# Fitting a minibinder to a stress-response A/B barrel protein

How do you grip a surface where charged, polar and greasy groups sit side by side? Covering hydrocarbon generally pays, but burying a polar group without a partner costs energy. That is our problem on a stress-response A/B barrel domain-containing protein from Alcaligenaceae. Every structure and binding effect here is a computational prediction, not a measurement.

The target sequence: MFRHIVMLSFHHPLPPGDHDEIVRMCQTIQNELAGVLELRFVTNSSDRAHSYTHAFVADFVDAAAHDEYQQAPAHLPLKQKISTLARQLIVLDYEA

Our 92-residue starting binder: SYNMSEEFKERLTERLKKAVEELSGESGENAIFAAKNVIYDAREEGVSAEEELRRLEEARKEIAAEYGPSEKIDAMFADFAELVVEAAEEAQ

The site comprises a helical stretch from target L76 to T84, a strand carrying R87 and L89, and loop residues H11, H12 and A86. The binder meets it with its first two helices. All mutations are in the binder, and each candidate is built on the current lead and compared with it.

## 1. K17→P/E58→A/S70→D

Predicted binding strength for K17→P/E58→A/S70→D is higher than for the starting design. In helix 1, proline keeps lysine's packing and backbone hydrogen bond with target Q80. Positions 58 and 70 make no steady target contact, and binder Y40 loses its bond to the target T84 backbone. The contacts don't explain the gain, but all three mutations go forward.

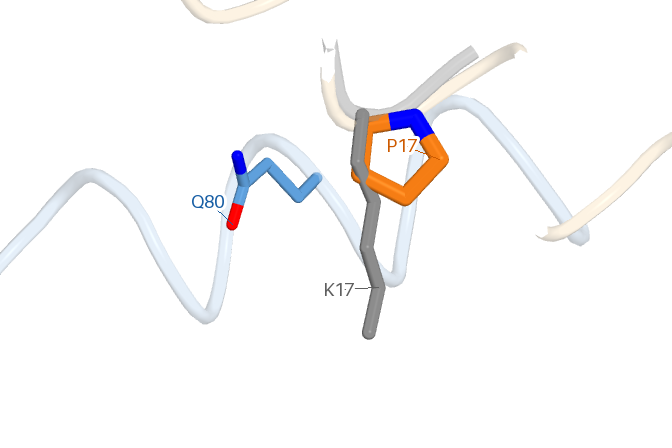
K17→P beside target Q80, with the old side chain gray, the new one orange and target residues blue. In every panel, a dashed line is a polar contact in that particular model; only those that persist from model to model count as bonds in the text.

## 2. L16→M/E21→R

Given L16→M/E21→R, the candidate is expected to fall far short of the current lead. These helix 1 positions had rested on target T84 and L76, respectively; now the model cannot place the binder reliably. A reshaped side chain and a reversed charge arrive together, so we cannot assign blame.

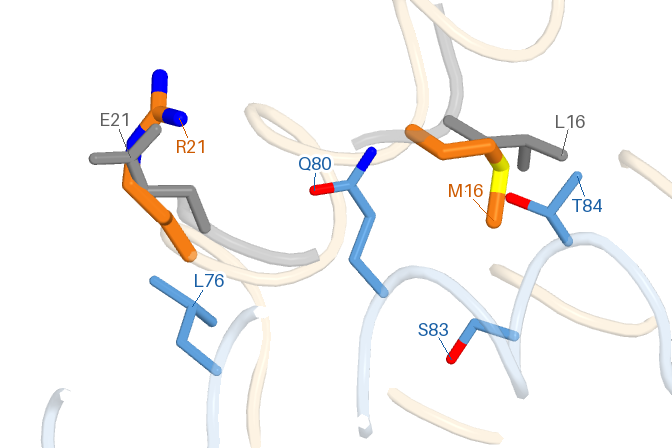
L16→M/E21→R with target L76, Q80, S83 and T84.

## 3. E29→M

Bearing E29→M, the binder is predicted to hold the target far more strongly. This helix 2 position trades a salt bridge with target K79 for packing against it. Binder K9, F33 and K36 also gain contacts with target H12, S83 and H11, respectively. Lysine has a long hydrocarbon stem, and covering it may be worth more than pairing with its charge. We keep the methionine.

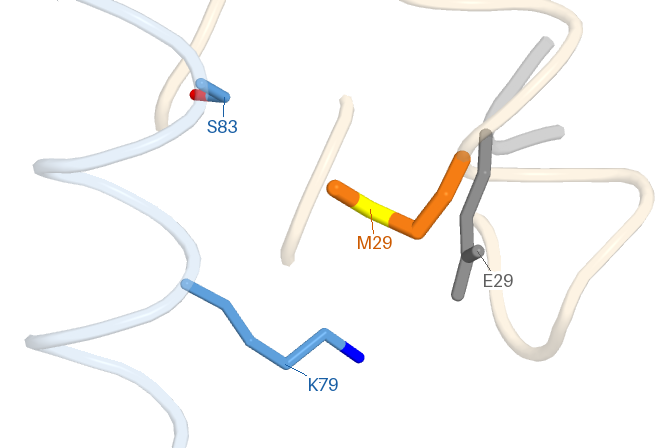
E29→M with target K79 and S83.

## 4. T13→V/K36→Y

For predicted binding, T13→V/K36→Y is severely detrimental, and no dependable pose emerges. Binder T13 had leaned on target T84, while K36, in helix 2, hydrogen-bonded to target H11 and the backbone of S83 and A86. A rigid ring probably cannot replace that flexible, amine-tipped donor, though valine may contribute too.

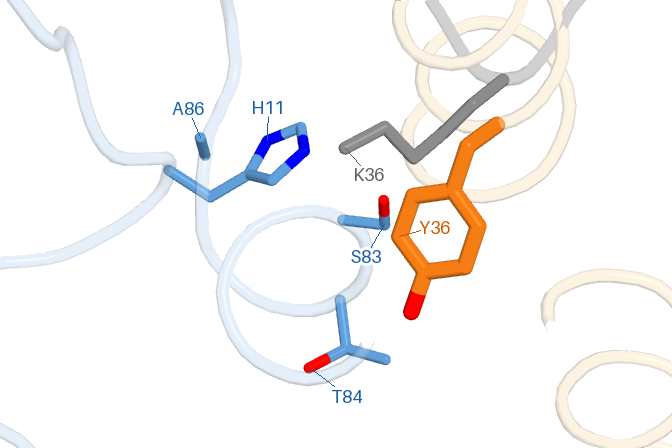
K36→Y with target H11, S83, T84 and A86.

## 5. M29→E/E71→P

By the model's reckoning, M29→E/E71→P makes a far weaker binder than the current lead. The salt bridge to target K79 returns, and the three neighboring contacts that came with methionine disappear. That echoes candidate 3, although proline in helix 4, with no steady target contact, could add a structural cost.

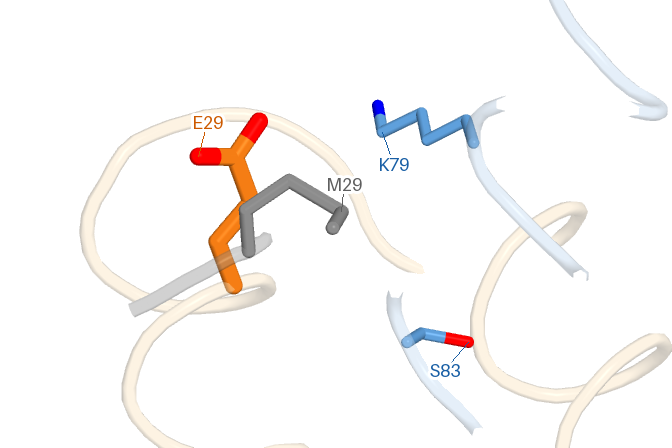
M29→E with target K79 and S83.

## 6. L16→I/K36→R/Y40→F

The affinity forecast for L16→I/K36→R/Y40→F is a steep decline, with the binder's placement uncertain. These mutations look conservative, yet isoleucine moves the branch beside target T84, arginine enlarges the donor facing target H11 and the nearby backbone, and phenylalanine removes a hydroxyl from the ring against H11. Any could be responsible.

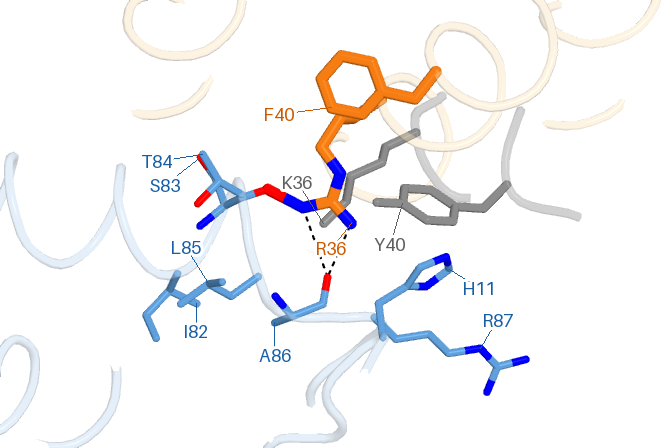
K36→R/Y40→F with target H11 and the stretch from I82 to R87.

## 7. E10→A/P17→W

With E10→A/P17→W, modelled binding strength rises above the current lead's. Tryptophan retains proline's contacts with target Q80 and adds hydrogen bonds to that residue's backbone and to target T84. Binder Y40 regains its bond to the T84 backbone, while K9, T13 and F33 each lose a contact.

Position 10 has no steady partner, so the broad indole, with its NH donor, is the likelier cause. Both mutations are carried forward.

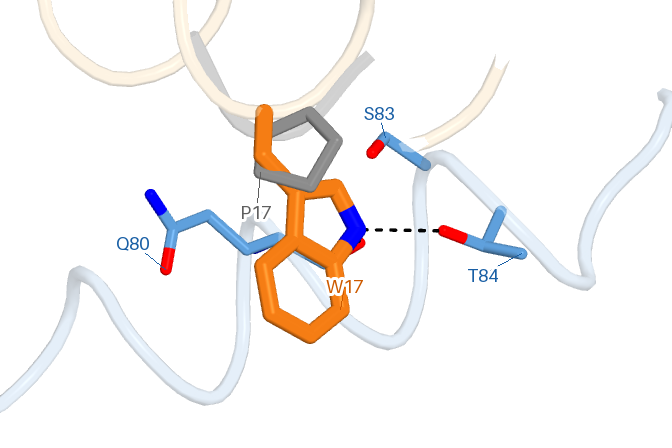
P17→W with target Q80, S83 and T84.

## 8. L16→E/F33→E

We expect L16→E/F33→E to trail the current lead by a wide margin. Binder L16 had packed on target S83 and T84, and F33, in helix 2, on target A86, R87 and L89. The glutamates hydrogen-bond to target S83 and H11, but of that packing only the R87 contact survives. The pose shifts, and binder W17 and K36 lose bonds. Charges seem poor replacements for this nonpolar cover.

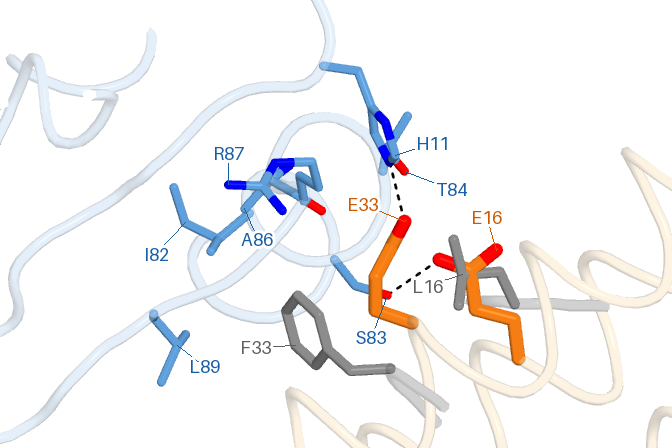
L16→E/F33→E with target H11, S83, T84, A86, R87 and L89.

## 9. Y2→Q/D41→Y

Carrying Y2→Q/D41→Y, the binder grips much less strongly in the prediction. Loop position 2 gives up only a glancing contact with target H12. In helix 2, however, aspartate's salt bridge to target R87 gives way to a tyrosine that hardly reaches it, and binder W17 loses a bond to target Q80. The missing charge pair is the likelier culprit.

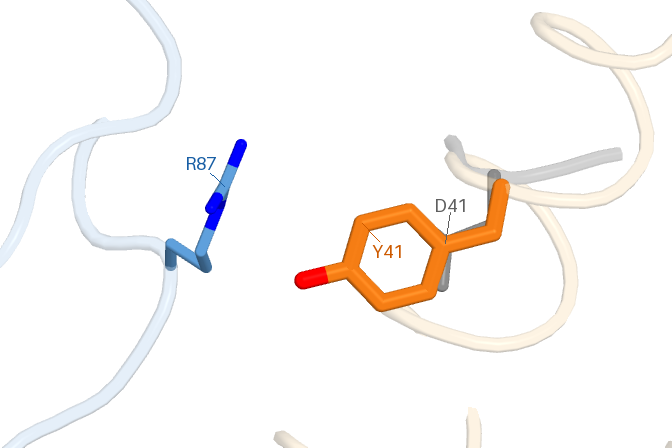
D41→Y with target R87.

## 10. W17→K/A35→V

W17→K/A35→V is detrimental to computed binding. Lysine still packs on target Q80 and keeps its own backbone bond there, but lacks tryptophan's bonds to the Q80 backbone and target T84. Other contacts come and go, and position 35 has no steady partner. This supports tryptophan without isolating its effect.

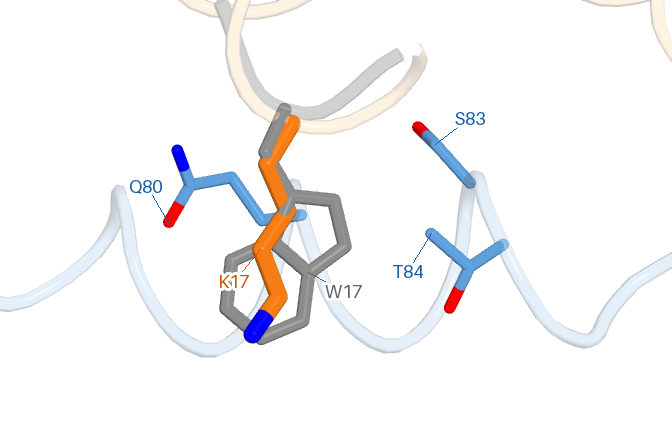
W17→K with target Q80, S83 and T84.

## 11. N37→V

The model rates N37→V a far weaker binder than the current lead. Asparagine, in helix 2, packed on target R87 and hydrogen-bonded to its backbone. Valine's side chain cannot make that bond and settles against target H11. Helix 1 also rearranges its contacts, losing bonds to target Q80 and gaining others to K79. The amide appears to help hold the binder in register.

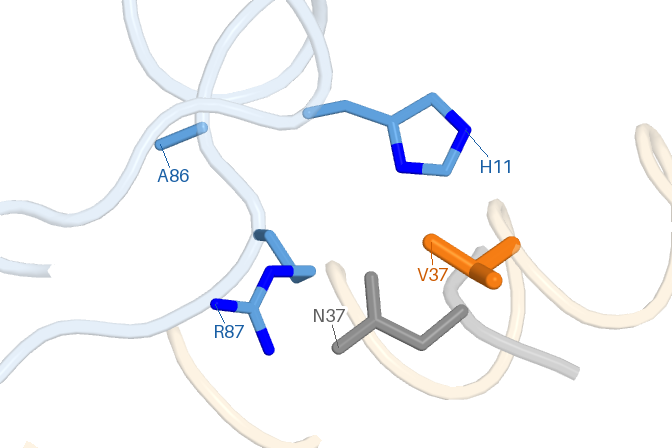
N37→V with target H11, A86 and R87.

## 12. S1→F/L16→K

For S1→F/L16→K, predicted affinity drops sharply. Position 1 only brushes target H12, before and after. Lysine at 16 replaces packing on target S83 and T84 with a hydrogen bond to T84, and neighboring binder W17 loses its hydrogen bonds. Extra packing by binder F33 apparently cannot compensate.

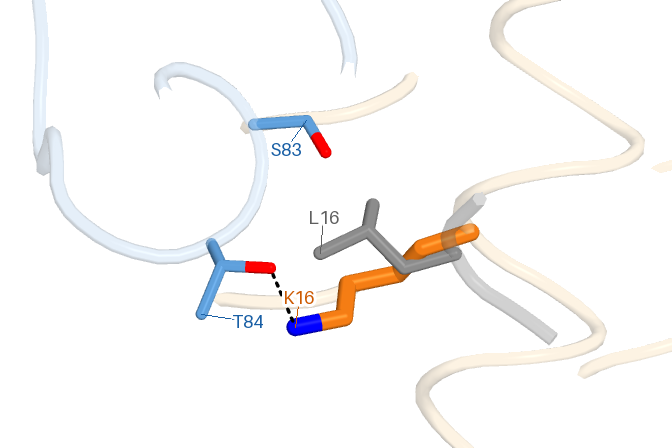
L16→K with target S83 and T84.

## 13. L16→N/D41→Q

Binding strength for L16→N/D41→Q looks far lower in the model. Asparagine hydrogen-bonds to target S83 instead of packing, glutamine loses the salt bridge to target R87, and binder W17 again sheds its bonds. Either mutation could hurt. Notice that each polar residue at 16 has found a partner, always in a candidate that fares poorly.

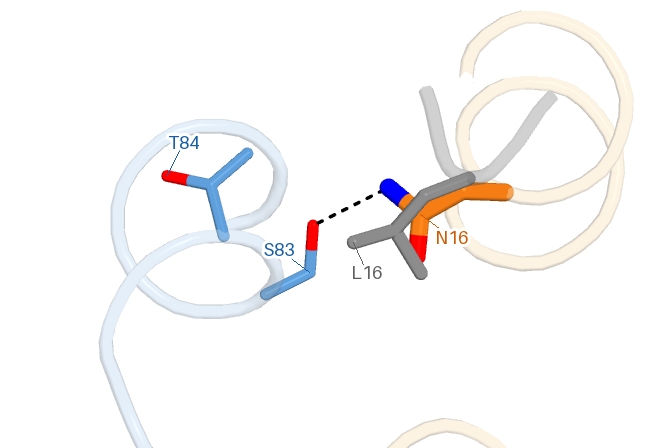
L16→N with target S83 and T84.

## 14. F33→Y/R43→Q

Given F33→Y/R43→Q, the candidate is expected to surpass the current lead. Tyrosine preserves the ring's packing on target A86, R87 and L89, and position 43 makes no steady contact. Binder W17 switches from bonding with target T84 to packing on it. Removing a positive charge might help near this basic site, but the contacts offer no clear explanation. We keep both mutations.

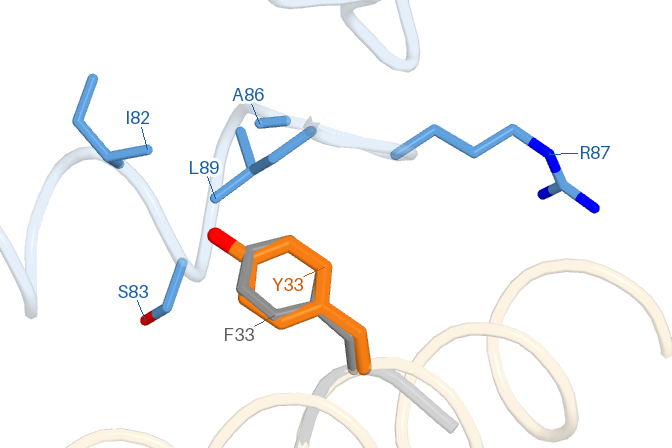
F33→Y with target I82, S83, A86, R87 and L89.

## 15. Y2→I/V20→A

With Y2→I/V20→A, the binder is predicted to attach much less strongly. Position 2 stays clear of the target. In helix 1, alanine still touches target K79 and Q80 and adds a backbone bond to K79, but binder L16 and W17 lose their packing on target T84, and L16 on S83. Valine's bulk may be what seats this helix properly.

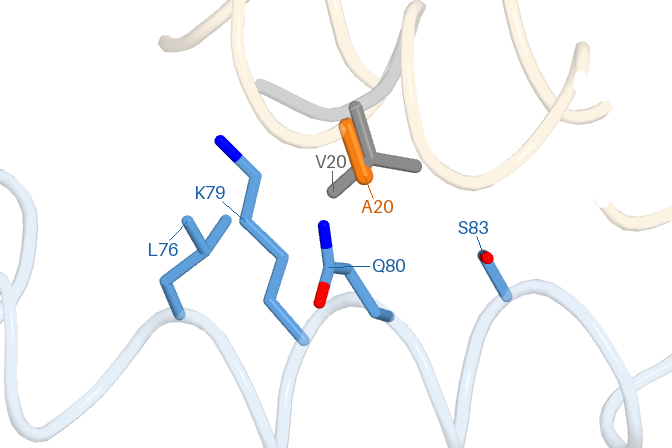
V20→A with target L76, K79, Q80 and S83.

## 16. Y2→F

For computed binding, Y2→F is roughly neutral. Tyrosine had no steady contact, and phenylalanine only grazes target H12. The hydroxyl on this peripheral loop seems to matter little, and the current lead stays.

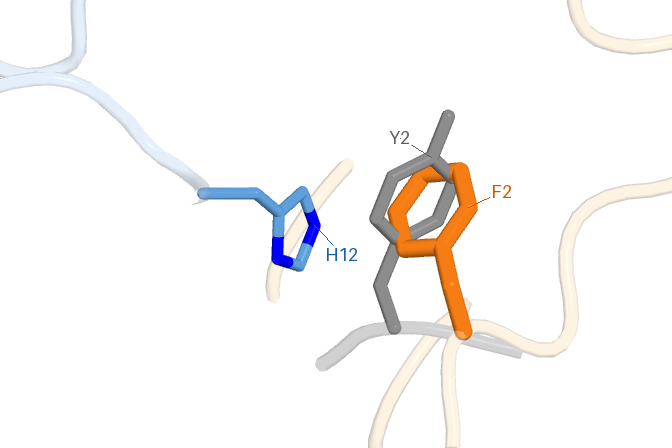
Y2→F with target H12.

## 17. V20→Y/Y40→N

By the model's reckoning, V20→Y/Y40→N binds far more weakly, with no trustworthy pose. A large ring may crowd target K79 and Q80, where valine fitted. Meanwhile, asparagine is probably too short to copy tyrosine's packing on target H11 and its bond to the target T84 backbone. We cannot separate the two effects.

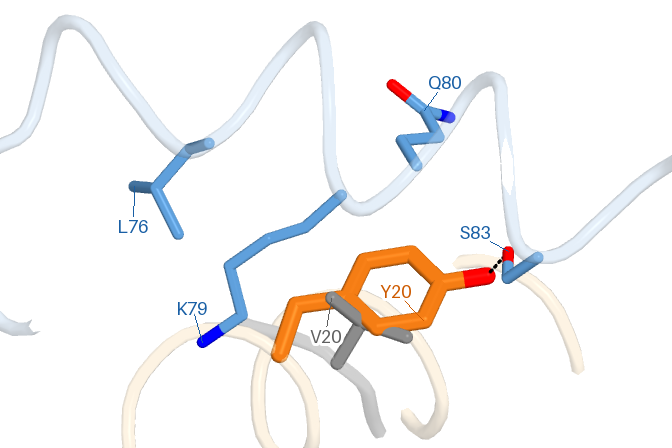
V20→Y with target L76, K79, Q80 and S83.

## 18. L16→M

The affinity forecast for L16→M is a large decline. Methionine keeps leucine's contact with target T84 but loses S83, and binder W17 reverts from packing on T84 to bonding with it. This mutation stands alone, so greasiness is evidently not enough: leucine's particular branched shape seems to matter.

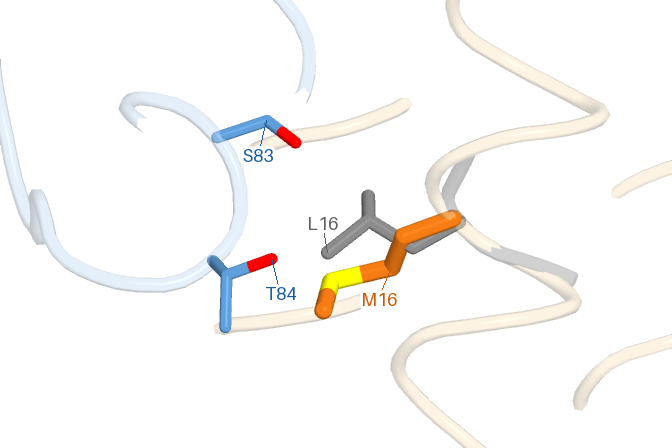
L16→M with target S83 and T84.

## 19. M29→K

Predicted binding strength for M29→K is far below the current lead's, and the model finds no convincing placement. Methionine by now only skims target K79, but lysine would put like charges side by side. Since glutamate also fares worse here, an uncharged side chain seems the better fit.

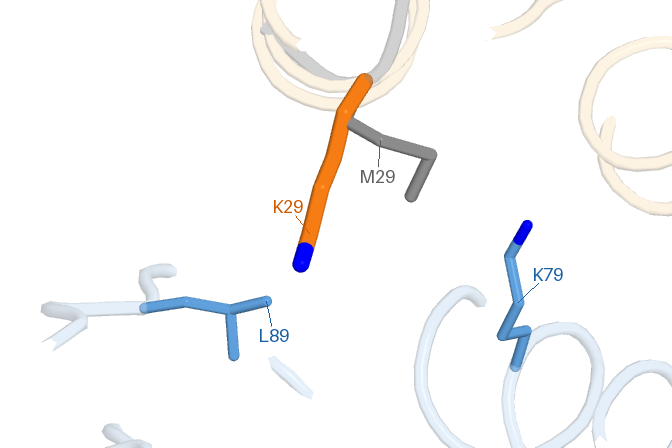
M29→K laid onto the earlier design's pose, with target K79 and L89.

## What this target wants

The best design is candidate 14, predicted to bind far better than the start, with a confidently modelled interface. It carries E10→A/K17→W/E29→M/F33→Y/R43→Q/E58→A/S70→D.

Its sequence: SYNMSEEFKARLTERLWKAVEELSGESGMNAIYAAKNVIYDAQEEGVSAEEELRRLEAARKEIAAEYGPDEKIDAMFADFAELVVEAAEEAQ

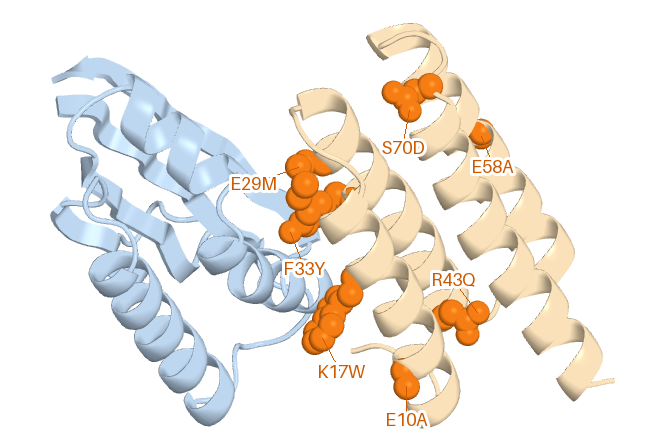
The final complex, with the target pale blue, the binder pale orange and side chains that differ from the start as orange spheres.

Along binder helix 1, the predictions favor well-fitted packing: leucine at 16 on target S83 and T84, tryptophan at 17 on target Q80 and T84, and compact valine at 20 on target K79 and Q80. Binder T13 and E21 flank these contacts.

Along helix 2, they favor uncharged methionine at 29 near target K79 and an aromatic ring at 33 over target A86, R87 and L89. Then come the polar anchors. Binder K36 and Y40 engage target H11 and the backbone from S83 to A86, N37 bonds to the target R87 backbone, and D41 pairs with that arginine's charge.

Single mutations make the case for positions 16, 29 and 37 firmest; the rest leans on combined changes. The predictions argue against charge at 29, resizing 20, stripping the polar anchors, and trading the packing at 16 or 33 for a new hydrogen bond.